Designing a minibinder against a bacterial PIN domain protein

A tryptophan on one of the target's helices marks this site, with a run of glutamates around it in the sequence and an arginine nearby in the fold. The target is a bacterial PIN domain-containing protein, and the binder is a 94-residue minibinder that meets it with two helices. All structures and binding effects here are inferred by computation, and none is an experimental observation.

Target sequence: MKVVVDTNVLVSAILKGRVPRAVIQFIVAHPDWEWIVSQEIVREYKEVLSRRKFKLTDEVISEWFEIIDTFITLIDVNVEIDFPRDRKDAKFLACAVAAEADFLITGDSDFNQAQTLLNTTIISVSLFNSLVCQEGK

Starting binder sequence: GSELRKRLKRQRKRVKKLLKRLRAKGASPETIFILAKPLLLIIKMLQNEEYPEEDLDKIDQVLDQAEEEFDEDDDDDDEDFEDEDDEDEDEDED

The two are predicted to dock like this:
Amino acid sequence: MKVVVDTNVLVSAILKGRVPRAVIQFIVAHPDWEWIVSQEIVREYKEVLSRRKFKLTDEVISEWFEIIDTFITLIDVNVEIDFPRDRKDAKFLACAVAAEADFLITGDSDFNQAQTLLNTTIISVSLFNSLVCQEGK
Amino acid sequence: GSELRKRLKRQRKRVKKLLKRLRAKGASPETIFILAKPLLLIIKMLQNEEYPEEDLDKIDQVLDQAEEEFDEDDDDDDEDFEDEDDEDEDEDED
Repeated sequence: MKVVVDTNVLVSAILKGRVPRAVIQFIVAHPDWEWIVSQEIVREYKEVLSRRKFKLTDEVISEWFEIIDTFITLIDVNVEIDFPRDRKDAKFLACAVAAEADFLITGDSDFNQAQTLLNTTIISVSLFNSLVCQEGK
Repeated sequence: GSELRKRLKRQRKRVKKLLKRLRAKGASPETIFILAKPLLLIIKMLQNEEYPEEDLDKIDQVLDQAEEEFDEDDDDDDEDFEDEDDEDEDEDED
């Protein structure tokens, strides 16, 4: 299974989001779930985590960088892919299409229900947690 | 306190050393994912600023088992950074 994760979901997991953190912990702990990123996405992850407004210590940032560098699968994305014009989401959609990702996990305020683009299911972090992470018996 | 934090700091070095060796050997994703729990516990403790001995013991258990099972070349284990307990970092041996 291949997943692309919106930066806002990762930020919520790092700060205080119980559900976003449970989703990241699930992905990191399950090798059959590949965390797919592009160079543009990983650079955004690291840039956003370094912002002073989040008040993360250098030590905490370093450990999250270690998680990211350890458990992501980095792919090359062809920039020729045209999407519906949602500019902020273009890099995630391009990555999901290039990797043939099964899911693109987004923040709850972005979607109230799952959508499909090509073969990728665009799903909220809460719904992904309920359907995928909590299915562990 | 500071004693439990020092123990965590040594565990962080052990995890990073083991990851470096496993990556160099081309270890499988399943092998690398054994270290997911140690890494997640380390982040939890650093962010909470709490160092429960139970969590520290879980990390030791995973690392001891992983090092025994996957680290057959013990000669490369003498990169020891346990002297980080006195934060006097102006030391350079040259």

The binder's first helix offers mostly basic side chains to the target's Glu59, Glu63 and Glu66. Its second helix lays mostly nonpolar ones across the target's Val28, Trp64, Ile67 and Phe71. Each design is compared with the parent sequence, meaning the best one so far, and every mutation is in the binder.

The first design has glutamate in place of Leu39, a second-helix residue that rests against the target's Ile67 and Phe71. It is predicted to perform far worse than the parent sequence. No reliable bound arrangement emerges, probably because a charged group is costly to bury against these hydrophobic side chains.

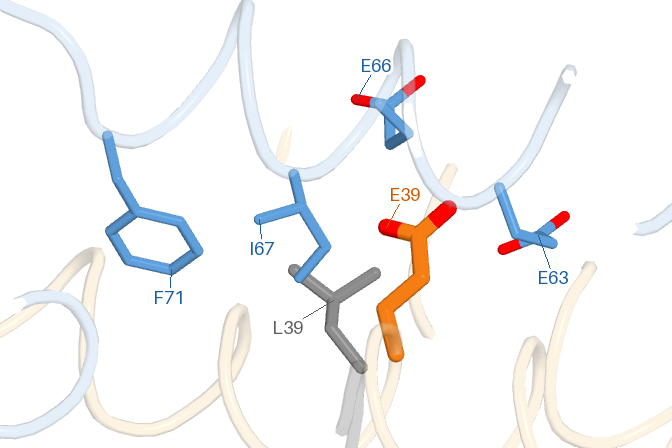
Glutamate in place of Leu39, overlaid on the parent pose near the target's Glu63, Glu66, Ile67 and Phe71, with the old side chain gray, the new one orange and target residues blue. Here and below, any dashes link polar atoms that lie close in one sampled model; the discussion ignores those that don't recur across predictions.

The next design combines histidine in place of Arg12 with leucine in place of Phe33. Arg12, on the first helix, forms salt bridges with the target's Glu59 and Glu63, while Phe33, on the second, covers the target's Val28 through Pro31 and Phe71. Modelling suggests much poorer binding, with no dependable pose. A shorter, mostly neutral histidine would struggle to keep those salt bridges, but the two mutations cannot be judged separately.

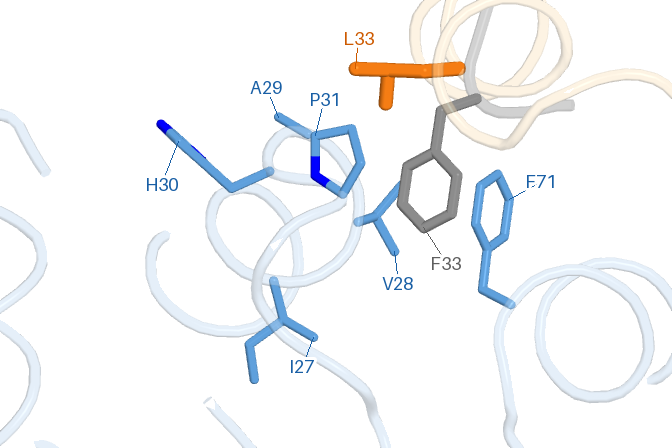
Leucine in place of Phe33, with the target's Ile27 through Pro31 and Phe71.

Glutamate in place of Arg12, alone, reverses the charge facing the target's Glu59 and Glu63. This design is predicted to be strongly affinity-lowering. Its placement is uncertain, and the likely cause is repulsion where there had been attraction.

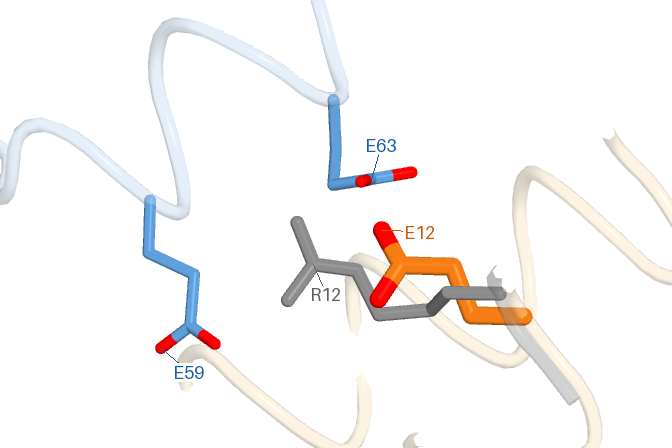
Glutamate in place of Arg12, overlaid on the parent pose beside the target's Glu59 and Glu63.

On the second helix, proline in place of Leu40 comes with tyrosine in place of Leu46. Leu40 lies against the target's Gln25 and Val28, and Leu46 against its Glu59 and Glu63. The pair greatly weakens predicted binding and leaves no credible pose. Proline is the natural suspect because it interrupts a helix's backbone hydrogen bonds, though it is not tested alone.

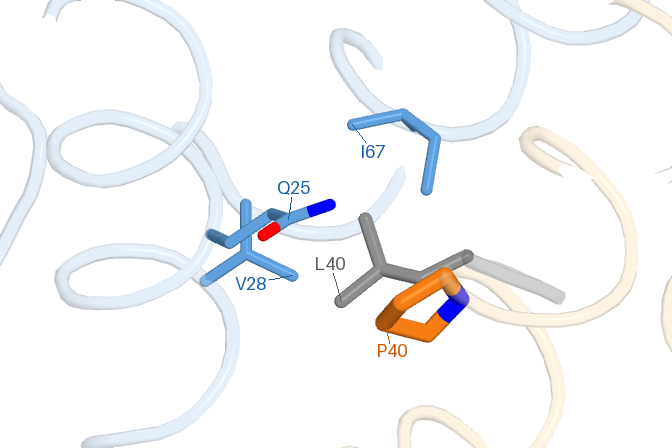
Proline in place of Leu40, overlaid on the parent pose near the target's Gln25, Val28 and Ile67.

Isoleucine in place of Glu30 alters a residue early in the second helix that only grazes the target's Pro31. The interface is expected to become much weaker. The model cannot settle on a complex, and so slight an original contact does not explain why.

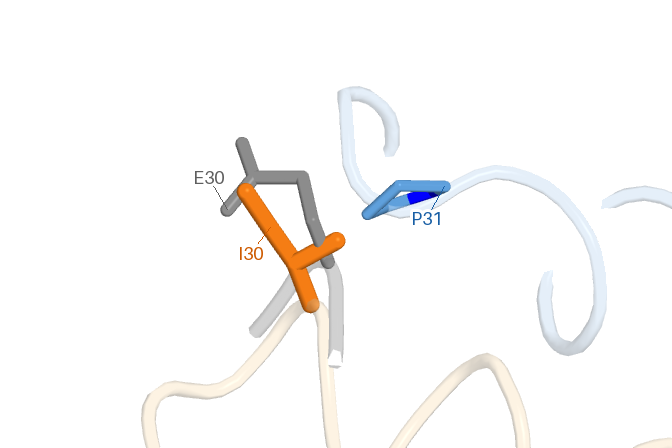
Isoleucine in place of Glu30, overlaid on the parent pose by the target's Pro31.

Alanine in place of Leu19 trims a first-helix side chain that leans on the target's Thr70. In silico, this should lower affinity sharply. The binder has no well-defined position, perhaps because a methyl group cannot fill the space that leucine occupies.

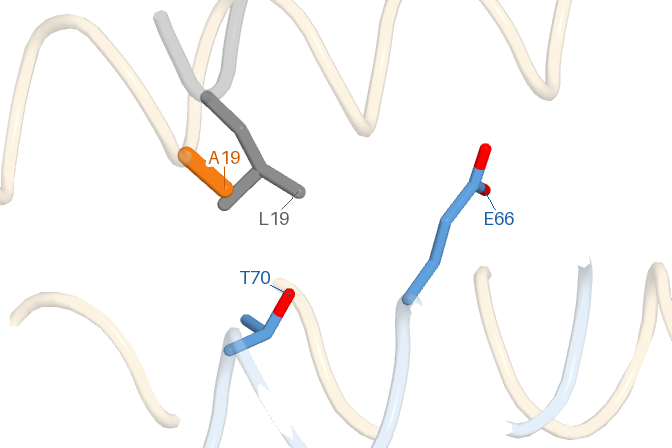
Alanine in place of Leu19, with the target's Glu66 and Thr70.

Another design pairs serine in place of Leu40, which touches the target's Gln25 and Val28, with leucine in place of Ile42, which touches its Glu63. It performs far worse than the parent sequence in the prediction, without a trustworthy pose. Serine plausibly gives up useful nonpolar packing, but the altered branching at position 42 may also contribute.

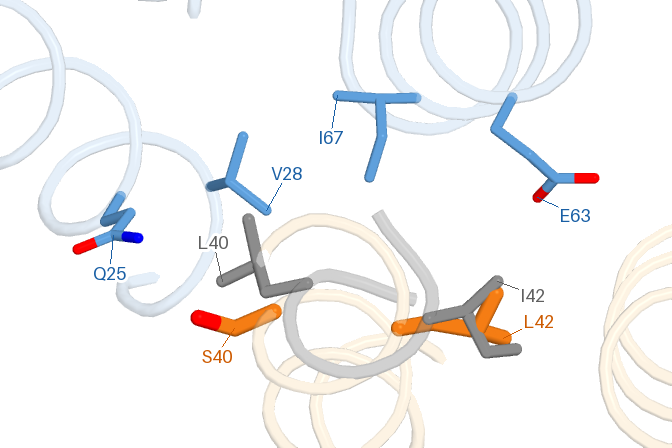
Serine in place of Leu40 and leucine in place of Ile42, overlaid on the parent pose near the target's Gln25, Val28, Glu63 and Ile67.

Threonine in place of Phe33 removes the ring that spans the target's Val28, Ala29, His30, Pro31 and Phe71. The calculation suggests better binding, and this design becomes the parent sequence. Thr33 touches only Ala29 and Pro31 on the target, while the binder's Glu30 now settles against Pro31 too. A smaller side chain may let this end of the helix seat more comfortably, even though it touches less.

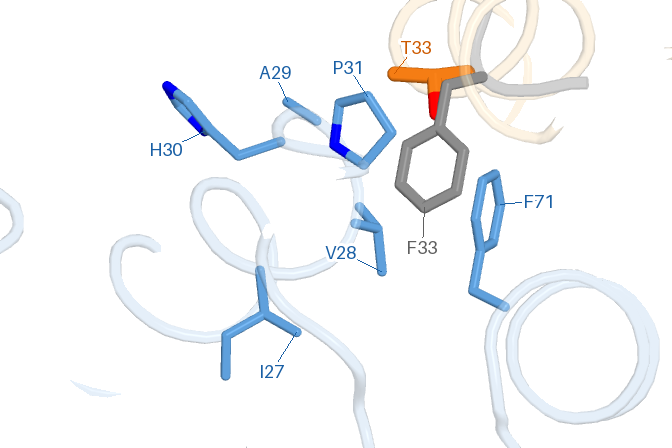
Threonine in place of Phe33, with the target's Ile27 through Pro31 and Phe71.

Valine in place of Ile42 shortens the side chain that meets the target's Glu63. The mutation is predicted to be roughly affinity-preserving, and the parent sequence stays. Val42 still reaches Glu63, although the binder's Arg12 stops packing against that residue. The extra carbon of isoleucine appears to matter little.

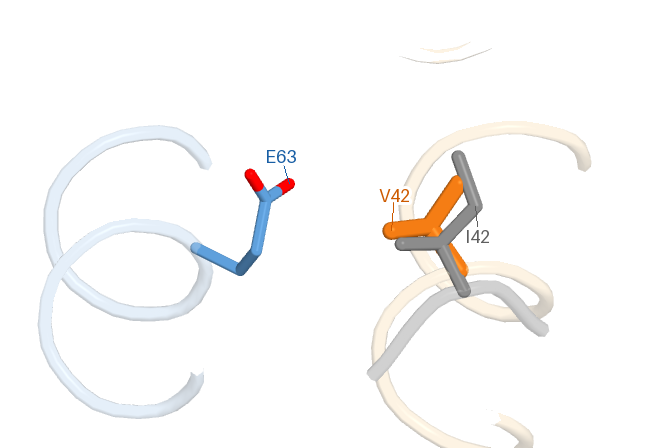
Valine in place of Ile42, beside the target's Glu63.

Serine in place of Pro29 changes a residue near the start of the second helix that brushes the target's Pro31. It has little effect on computed binding and is not kept. Serine makes the same glancing contact, so the proline ring seems dispensable.

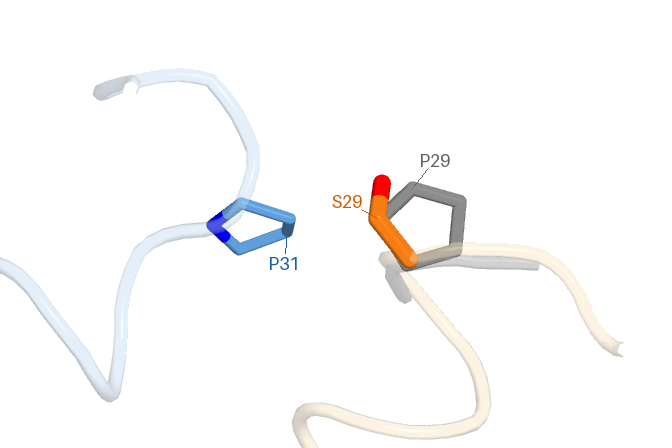
Serine in place of Pro29, beside the target's Pro31.

Glutamate in place of Gln47 adds a charge farther along the second helix. The glutamine hydrogen-bonds to the target's Arg21, Trp64 and Ile14 backbone, and rests on its Val60. The modelled interface becomes much stronger, and this design is the new parent sequence. Glu47 trades those hydrogen bonds for a salt bridge with Arg21 and lies against the target's Lys16 and Val60, while the binder's Leu39 gains contact with Glu66. An acid probably suits this spot because it faces basic residues.

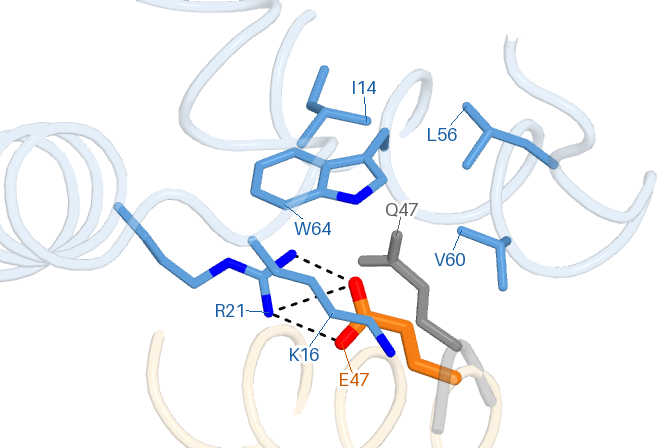
Glutamate in place of Gln47, with the target's Ile14, Lys16, Arg21, Leu56, Val60 and Trp64.

Leucine in place of Ala36 is then combined with leucine in place of Glu47. Ala36, on the second helix, sits against the target's Val28 and Phe71, and Glu47 pairs with its Arg21. In silico, affinity should fall steeply. No convincing complex forms. Losing the salt bridge is a likely cause, though an effect of Leu36 cannot be excluded.

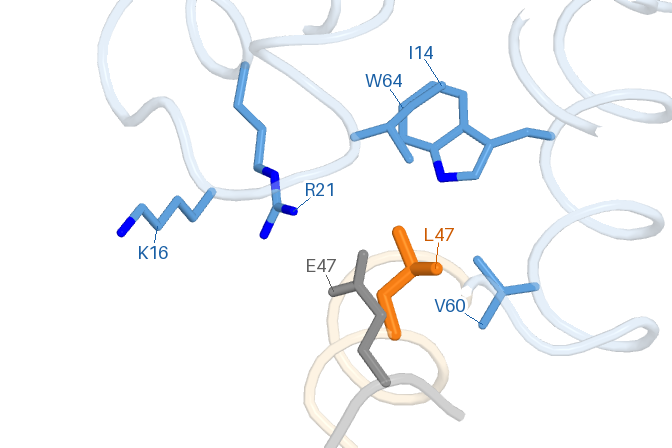
Leucine in place of Glu47, with the target's Ile14, Lys16, Arg21, Val60 and Trp64.

The following design has arginine in place of Lys9 and leucine in place of Ile43. Lys9, on the first helix, has no lasting target contact, whereas Ile43, on the second, lies against the target's Glu63, Trp64 and Ile67. It is predicted to outperform the parent sequence, and both mutations carry forward. Arg9 forms a salt bridge with the target's Glu59, and Leu43 keeps the same partners as isoleucine.

Nearby, the binder's Arg12 gains a hydrogen bond to Ser62 and stops packing on Glu59. Its Leu39 picks up Thr70, and both Leu39 and Leu40 lose contact with Ile67. The gain could come from the added charge pair, the adjusted packing or both.

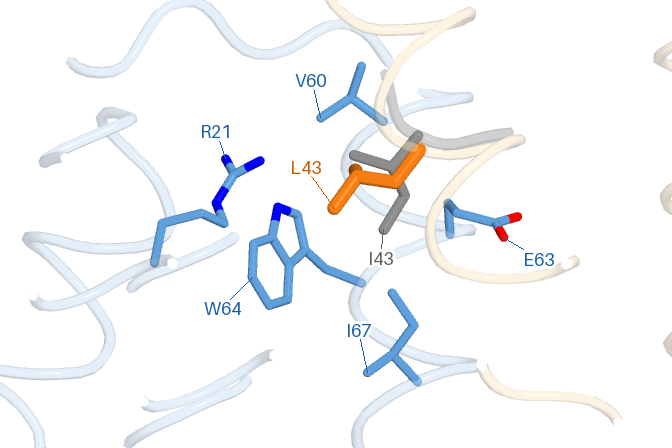
Leucine in place of Ile43, with the target's Arg21, Val60, Glu63, Trp64 and Ile67.

Glutamate in place of Ile42 puts an acid where the binder touches the target's Glu63. Modelling suggests far poorer binding, and the pose becomes unreliable. Since valine is tolerated here, like-charge repulsion or the loss of nonpolar character is the probable reason.

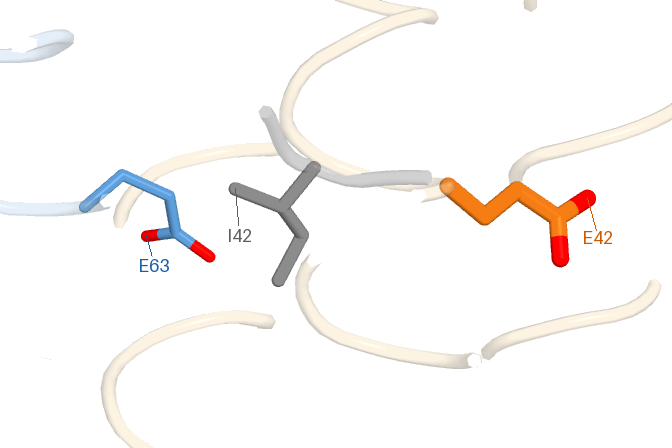
Glutamate in place of Ile42, overlaid on the parent pose beside the target's Glu63.

Tyrosine in place of Ala36 brings a large ring to the contact with the target's Val28 and Phe71. The design is predicted to leave affinity about where it was, and is not adopted. Tyr36 keeps both partners and also reaches the target's Ala29, so there appears to be room for bulk but no clear reward.

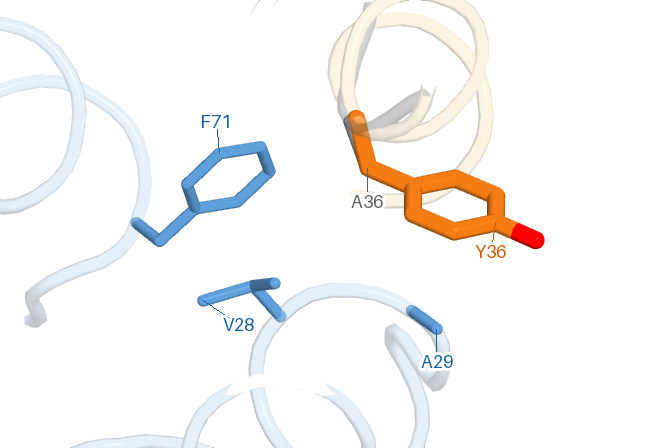
Tyrosine in place of Ala36, with the target's Val28, Ala29 and Phe71.

Tyrosine in place of Leu46 also appears alongside tryptophan in place of Asp94. Leu46 rests on the target's Glu59 and Glu63, while Asp94 ends the binder's tail and has no persistent contact. Together they leave computed binding essentially unchanged, and the parent sequence stands. Tyr46 retains only Glu59, and Trp94 finds no stable partner. This tolerance further implicates proline in the earlier design containing Tyr46, although the parent sequences differ.

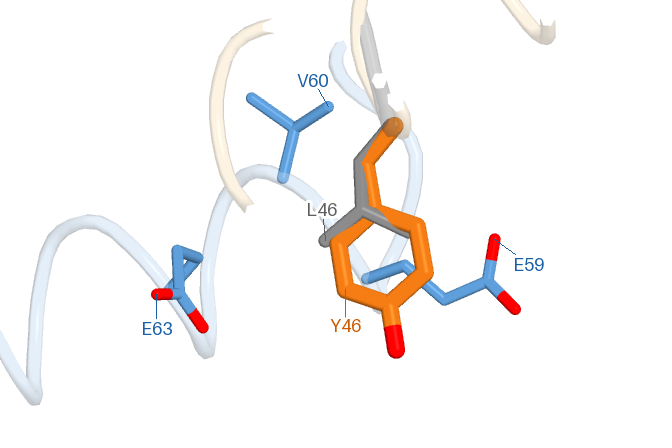
Tyrosine in place of Leu46, with the target's Glu59, Val60 and Glu63.

The best design overall carries arginine in place of Lys9, threonine in place of Phe33, leucine in place of Ile43 and glutamate in place of Gln47. It is predicted to bind far better than the starting sequence, with a confidently modelled interface.

Final binder sequence: GSELRKRLRRQRKRVKKLLKRLRAKGASPETITILAKPLLLILKMLENEEYPEEDLDKIDQVLDQAEEEFDEDDDDDDEDFEDEDDEDEDEDED

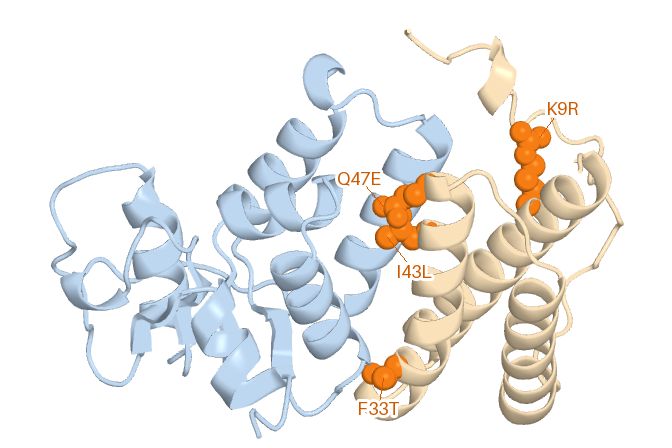
The final complex, with the target pale blue, the binder pale orange and side chains that differ from the start as orange spheres.

The predictions favor a binder that matches the target's charges on either side of a nonpolar core. Arginines at binder positions 5, 9, 12 and 23 pair with the target's Glu59, Glu63 and Glu66, while glutamate at 47 meets its Arg21. Leucines at 19, 39, 40 and 43 cover the surface formed by the target's Val28, Trp64, Ile67, Thr70 and Phe71. Binder position 42 accepts isoleucine or valine, and 33 does better with threonine than phenylalanine. Positions 29, 36 and 46 allow some variation without an evident gain.

The predictions argue against acids at binder positions 12, 39 and 42, alanine at 19 and, for unclear reasons, isoleucine at 30. Proline or serine at 40 and leucine at 47 also look unfavorable, though that evidence comes only from paired mutations.